# Shaping a nanobody against a clostridial DUF3870 protein

The target was a DUF3870 domain-containing protein from an unclassified Clostridium, and the sequence used may represent just one domain. The site in question was a largely helical surface with adjoining loops.

Target sequence: MQYGKGTILVVGQAKPSREDAIYSLHGEFYISLVLEKESGKILNVECNTILHVTSDFVAEMFIGKSLRTDLELLEGEIRSRYFAMTQKPLIACMKDAYNRYMMVLEKERRL

The binder was a 119-residue nanobody, whose three variable loops are called CDR1, CDR2 and CDR3.

Starting sequence: QVQLVESGGGLVQAGGSLRLSCGASGTAFWLLMLGWYRQASGKQRELVASIIGDDYTEYADSVKGRFTISRDNAKNTVYLQMNSLKPEDTAVYYCKATRLGERSPYDYWGQGTQVTVSS

Predicted starting complex, target first:
Amino acid sequence: MQYGKGTILVVGQAKPSREDAIYSLHGEFYISLVLEKESGKILNVECNTILHVTSDFVAEMFIGKSLRTDLELLEGEIRSRYFAMTQKPLIACMKDAYNRYMMVLEKERRL
Amino acid sequence: QVQLVESGGGLVQAGGSLRLSCGASGTAFWLLMLGWYRQASGKQRELVASIIGDDYTEYADSVKGRFTISRDNAKNTVYLQMNSLKPEDTAVYYCKATRLGERSPYDYWGQGTQVTVSS
């Protein structure tokens, strides 16, 4: 059993640069985050990067952090540790995933 | 703590246009869900428009096609473009910001700006 009923999946996306092979293969850069819904704690992460070492490094930065509290920390980590053409796309993907998480939280507030 | 200041209200003739602005002071503006609410005399405050991120927008049925919400994160400002105004749009308009991502969500409200649409 991998994920309990208190978890959700959010997927953020952004366009990489046209020169990036991710653009040629997918058209978009994606990040999937498995979250504990209430805390925003990131339990798992996968990006559609081409090389596994890149995706593993992103997962290591993100797992254990919270979309509720650690977004500025994560942005800083990306800017200081993730040196690739997808740096700004990764930051945009993270923010898009956060926006999707906010939509979940807002819908539940209304109910 | 977020503080919100609305501007751009006033008296306008029916069929006219106004653009409301709401300046936010505080950190991390991009983390906020933003919205415009209005309250006509003797009525409950109602949602007019809301925005999450740059383009996840929602509108009251009575304003769809006439009003547009937008945000400028570089200026920490949310806008409401109001076109084809009707006397029924007369109300005090309030800017709202919500920090849904925090452990205890807060709603922050502006002081309101009056919009009066004459026949």

Residues are numbered sequentially along each chain, without an antibody numbering scheme. All structures and changes in binding described here were computed, and none was measured. A script chose the replacements, and each mutant was built from and compared with the best design so far, called the working design. At the outset, the model could not place the nanobody on the target with confidence.

## CDR2 and the middle of CDR3

The first mutant, I52R in CDR2, was predicted to impair binding. It exchanged a branched hydrocarbon for a long, positively charged side chain. Neither version had a reliable placement, so no particular contact could account for the difference.

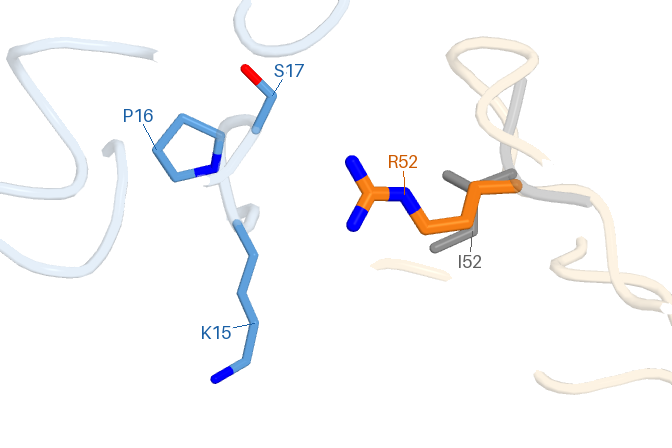
I52R near target K15, P16 and S17, with the old binder laid onto the new pose and, as in all close-ups, the old side chain gray, the new one orange and target residues blue. The close-ups each come from a single predicted structure, whose polar contacts are dashed; the text follows the consensus of the predictions, so the two can differ.

With G53S in CDR2 and G101L in CDR3, predicted binding was reduced. Both replacements added a side chain in place of a flexible glycine, but the arrangement of the complex remained uncertain and offered no explanation.

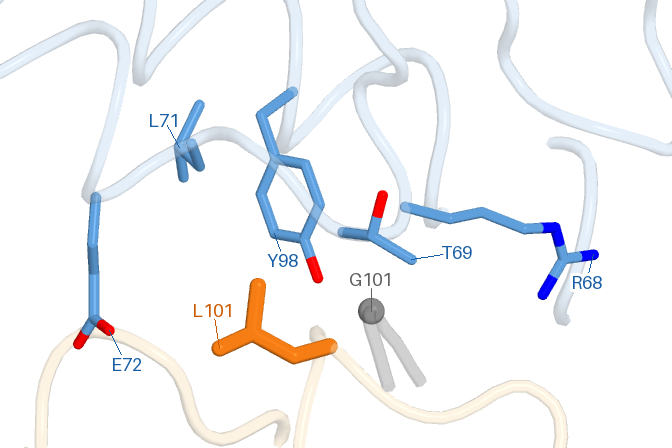
G101L near target R68, T69, L71 and Y98, with the old binder laid onto the new pose.

The CDR3 pair G101S and E102D improved the modelled interface and became the working design. The nanobody now had a well-defined position. Its S101 lay against target R68 and Y98 and hydrogen-bonded to the tyrosine, while S101 and D102 each made a backbone hydrogen bond with R68. A small polar residue plausibly suited this spot, although the two replacements were not separated.

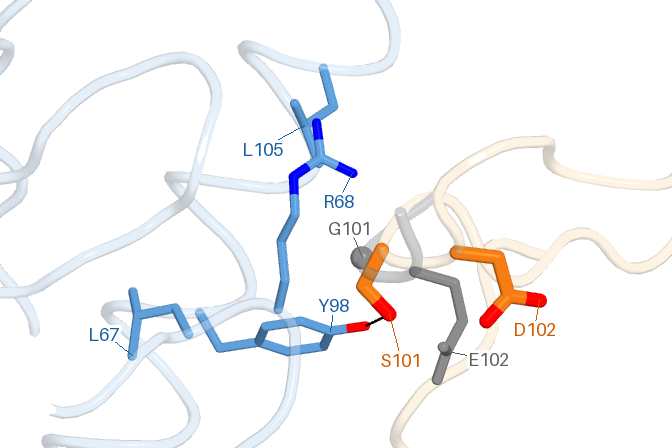
G101S and E102D beside target L67, R68, Y98 and L105.

## The helical face around target M102

Combining M33K in CDR1 with I52A in CDR2 made the nanobody much less likely to bind, by the model. Binder M33 had rested against target E106, and I52 against target N99, M102 and M103. The mutant could no longer be placed reliably. Alanine may have left the two target methionines uncovered, and although lysine might seem a natural partner for E106, the pair gave no sign of such a benefit.

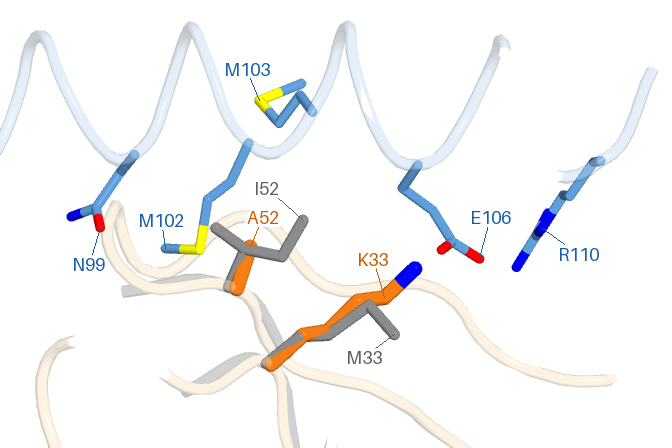
I52A and M33K laid onto the earlier design's pose, near target N99, M102, M103 and E106.

The modelled interface deteriorated with L100H and D102T in CDR3. Histidine kept the leucine's contacts with target M102, L105 and E106 and added a hydrogen bond to E106, while T102 preserved the backbone bond to target R68. Nearby, binder S101 lost its hold on R68, and binder P105 traded a backbone hydrogen bond to target R109 for simple packing. The new bond may not have repaid these losses or the cost of putting a polar ring against nonpolar side chains.

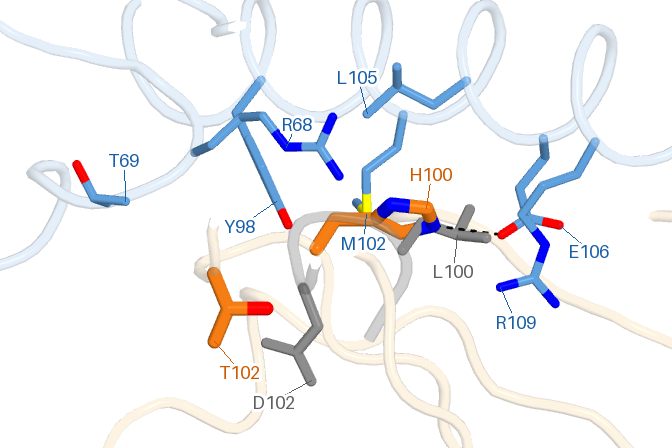
L100H and D102T among target R68, T69, M102, L105 and E106.

L31M in CDR1, together with S101L, was predicted to impair binding. Like the leucine before it, M31 touched target Y98 and made a backbone hydrogen bond with it. L101 kept the backbone bond to target R68 but lost serine's packing against R68 and Y98 and its hydrogen bond to Y98. Binder P105 also lost its bond to target R109. The visible losses thus lay in CDR3, though a cost from M31 could not be excluded.

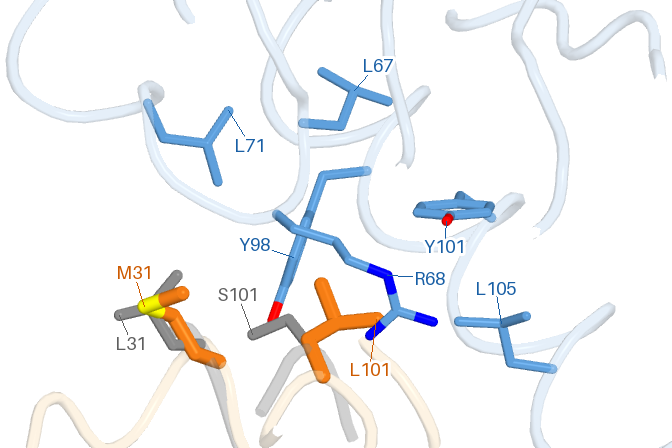
S101L and L31M near target R68, L71, Y98 and Y101.

## Polar contacts across the three loops

Predicted binding fell sharply with Y56D in CDR2 and D102Q in CDR3. Binder Y56 had hydrogen-bonded to target D96 and lain across target N99, R100 and M103, whereas D102 had offered only a backbone bond to target R68. No trustworthy complex remained. Aspartate would remove the broad ring and bring a negative charge toward D96, a plausible cause that was not tested alone.

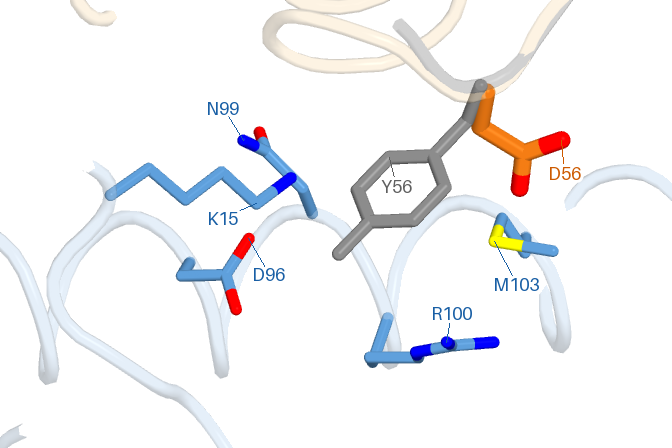
Y56D laid onto the earlier design's pose, near target D96, N99, R100 and M103.

The mutant carrying L31F and the CDR2 replacement E58A was far less likely to bind, by the model, and had no settled position. Binder L31 had fitted against target Y98, and E58 had formed a salt bridge with target R110. Alanine could not supply that charge pairing, and the rigid phenylalanine ring may have crowded Y98. Either could have contributed.

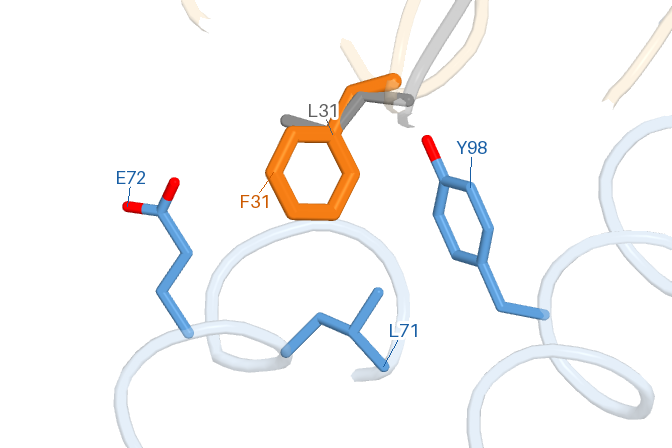
L31F near target L71, E72 and Y98.

L100N with S101E was predicted to impair binding severely, and the placement again became uncertain. Asparagine offered less nonpolar surface than leucine for target M102 and L105. Glutamate might in principle have attracted target R68, but it was considerably longer than the serine that had fitted between R68 and Y98.

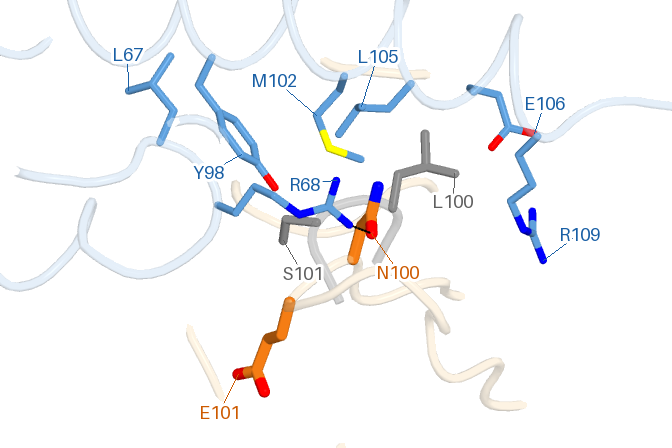
L100N and S101E near target R68, Y98, M102 and L105.

When S101L was paired with D55V in CDR2, the modelled interface deteriorated greatly. Binder D55 had formed a salt bridge with target K15, which valine could not make, and the complex was no longer well defined. Because S101L had left a defined interface when paired with L31M, suspicion fell on D55V or on the combined burden.

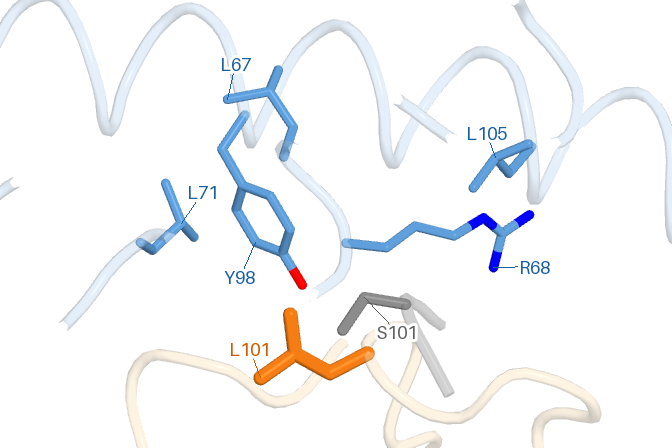
S101L beside target L67, R68, L71 and Y98.

The CDR2 pair G53A and D55L greatly reduced predicted binding, leaving no dependable placement. Binder G53 had only grazed target N99, while D55 had paired with target K15. This second nonpolar replacement of D55 was consistent with a useful role for its charge, but the added methyl group at position 53 could also have strained the loop.

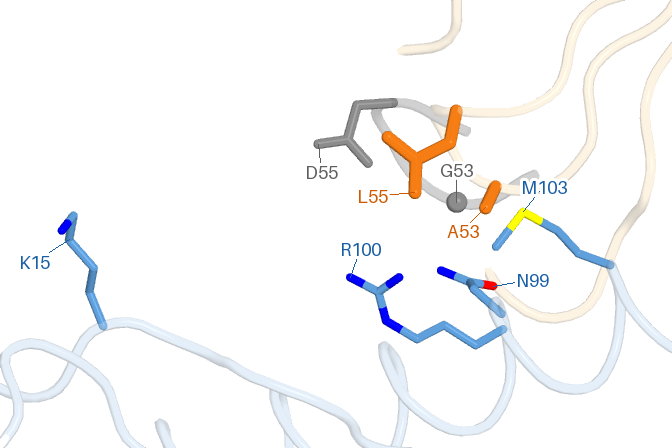
G53A and D55L near target K15, N99, R100 and M103.

## Around target R109 and Y98

The single replacement L100W improved predicted binding and was carried forward. Tryptophan retained the contacts with target M102, L105 and E106 and extended them to R109. Binder P105 exchanged its backbone bond to R109 for packing, and S101 no longer lay against target R68. Similar shifts had accompanied histidine at position 100, which suggested that the larger, more hydrophobic ring made up for them by covering more of the helix.

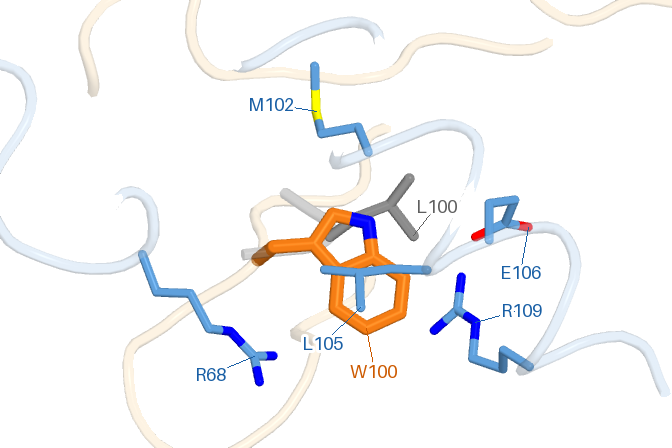
L100W against target M102, L105, E106 and R109.

D107V, alone in CDR3, made the nanobody much less likely to bind, by the model. Binder D107 had formed a salt bridge with target R109, and with valine there the model lost confidence in the whole arrangement. Here the effect belonged to one replacement, and the simplest inference was that R109 needed its negatively charged partner.

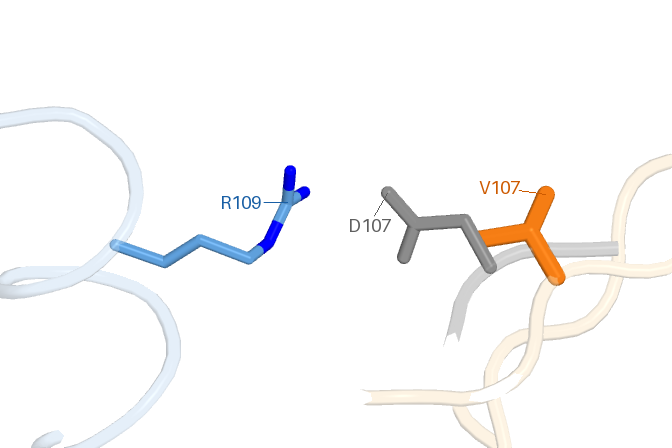
D107V beside target R109.

With L31M and Y56V, the modelled interface deteriorated. Binder M31 preserved the contacts with target Y98 but lost the one that leucine now made with target L71. Y56 had hydrogen-bonded to target D96 and R100 and touched N99 and M103, whereas valine reached only M103. Binder I52 also slipped away from target M102. Both replacements gave up contacts, so the blame could not be divided.

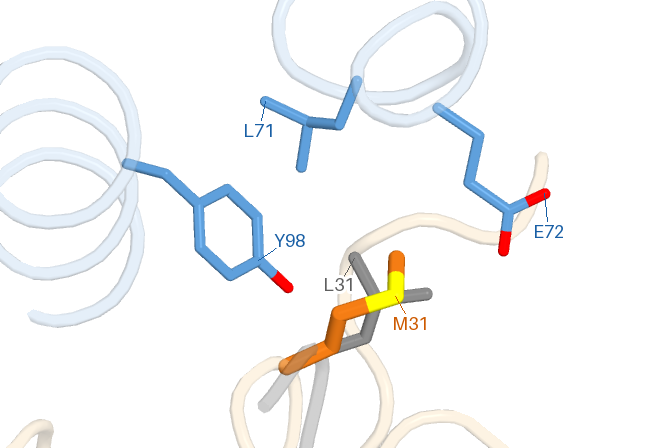
L31M near target L71, E72 and Y98.

W100L together with P105F was predicted to improve binding, and this mutant became the working design. Binder P105 had touched only target R109, while F105 covered both L105 and R109 of the target. The restored L100 gave up target E106 and R109, kept M102 and L105, and now met R68, Y98 and Y101. Binder M33 gained contact with target M102, and binder S104 made a backbone hydrogen bond with target R68.

This mutant differed from the earlier L100 working design only by P105F, so the gain over that design belonged to phenylalanine. Its ring may have taken over the coverage that tryptophan had provided, letting leucine settle toward the target's tyrosines.

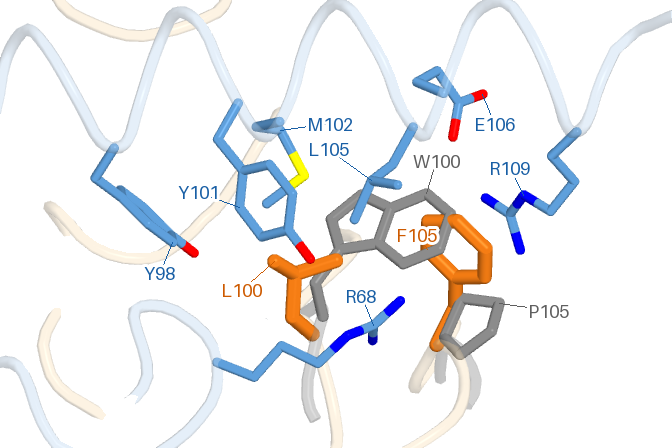
W100L and P105F among target R68, Y98, Y101, M102, L105 and R109.

## The edge near target R68, T69 and L71

W30F in CDR1 and D102P in CDR3 improved the modelled interface, and both were kept. The smaller ring of F30 stayed against target L71 and K95 but exchanged contact with Y98 for E72. D102 had by now only brushed target R68 and T69, whereas P102 sat against T69. Binder Y56 also gained packing against target R100. Proline may have steadied the loop, or phenylalanine may have fitted more closely.

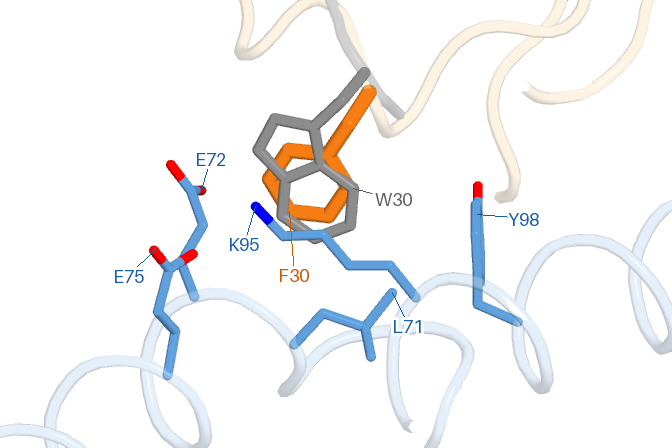
W30F near target L71, E72, E75, K95 and Y98.

Predicted binding was greatly reduced by T98P with P102G, which left the nanobody's position unresolved. Binder T98 had made only glancing contact with target M102, E106 and R109, and P102 had rested on target T69. Such modest contacts hardly explained the loss. Introducing a rigid proline early in CDR3 and a flexible glycine further along may instead have changed the loop's shape.

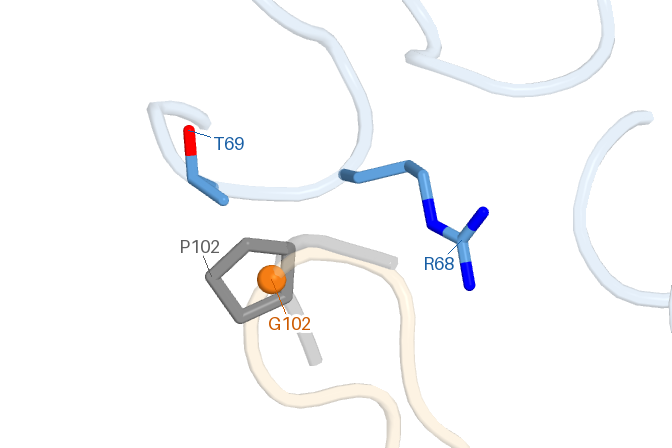
P102G beside target R68 and T69.

R103Y left predicted binding essentially unchanged and was not adopted. Arginine and tyrosine alike only skimmed target R68, and binder Y56 lost its packing against target R100. The side chain at position 103 appeared to contribute little.

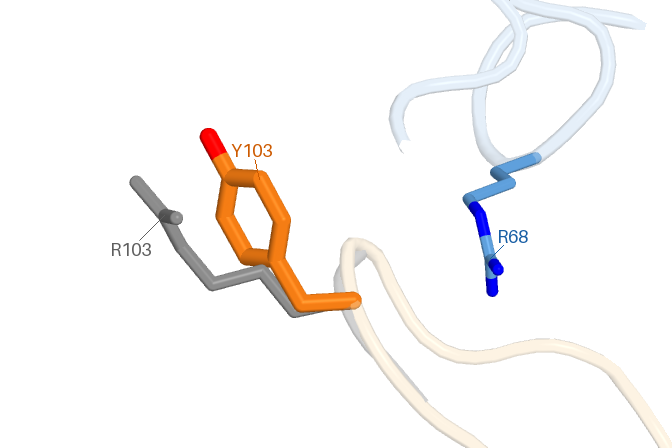
R103Y near target R68.

## What the target wants from a binder

The best design overall was the one obtained with W30F and D102P. It differed from the start by W30F, G101S, E102P and P105F, had a confidently modelled interface, and was far more likely to bind, by the model.

Final sequence: QVQLVESGGGLVQAGGSLRLSCGASGTAFFLLMLGWYRQASGKQRELVASIIGDDYTEYADSVKGRFTISRDNAKNTVYLQMNSLKPEDTAVYYCKATRLSPRSFYDYWGQGTQVTVSS

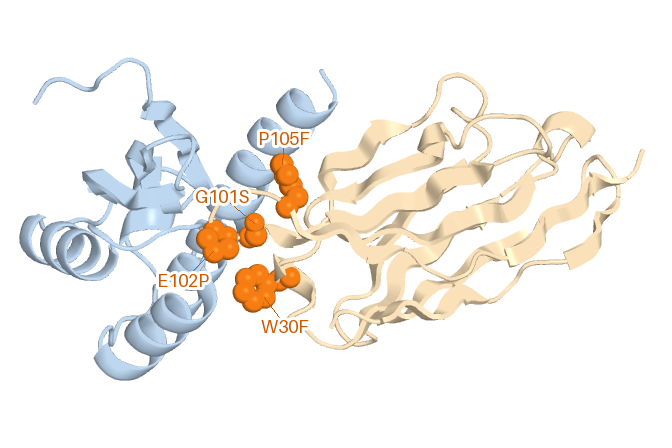
The final complex, with the target pale blue, the binder pale orange and side chains that differ from the start shown as orange spheres.

The predictions favored nonpolar coverage of the helical face. Binder M33, I52 and L100 surrounded target M102, while binder F30 and L31 covered target L71, with L31 also meeting Y98. An aromatic ring reaching target L105 and R109 helped from either position 100 or 105, and the best combination was leucine at 100 with phenylalanine at 105.

Around this patch, the model favored complementary polar groups. Binder Y56 combined packing with hydrogen bonds to target D96 and R100, binder E58 paired with target R110, and binder D107 with target R109. The acid at 107 had the most direct support. Binder D55 had paired with target K15 earlier, but that bridge was not among the final contacts. Binder K96 remained close to the like-charged target R109, a possible repulsion that went untested.

Beside the target's loop, the preferred design held a small serine at 101 and proline at 102, with S101 and S104 making backbone hydrogen bonds to target R68 and P102 resting on T69. The predictions argued most clearly against removing the acid at 107. With less certainty, since the replacements came in pairs, they also disfavored removing the acids at 55 and 58, shrinking I52 or Y56, replacing L31, making position 100 polar, enlarging S101, or disturbing the CDR3 backbone at 98 and 102.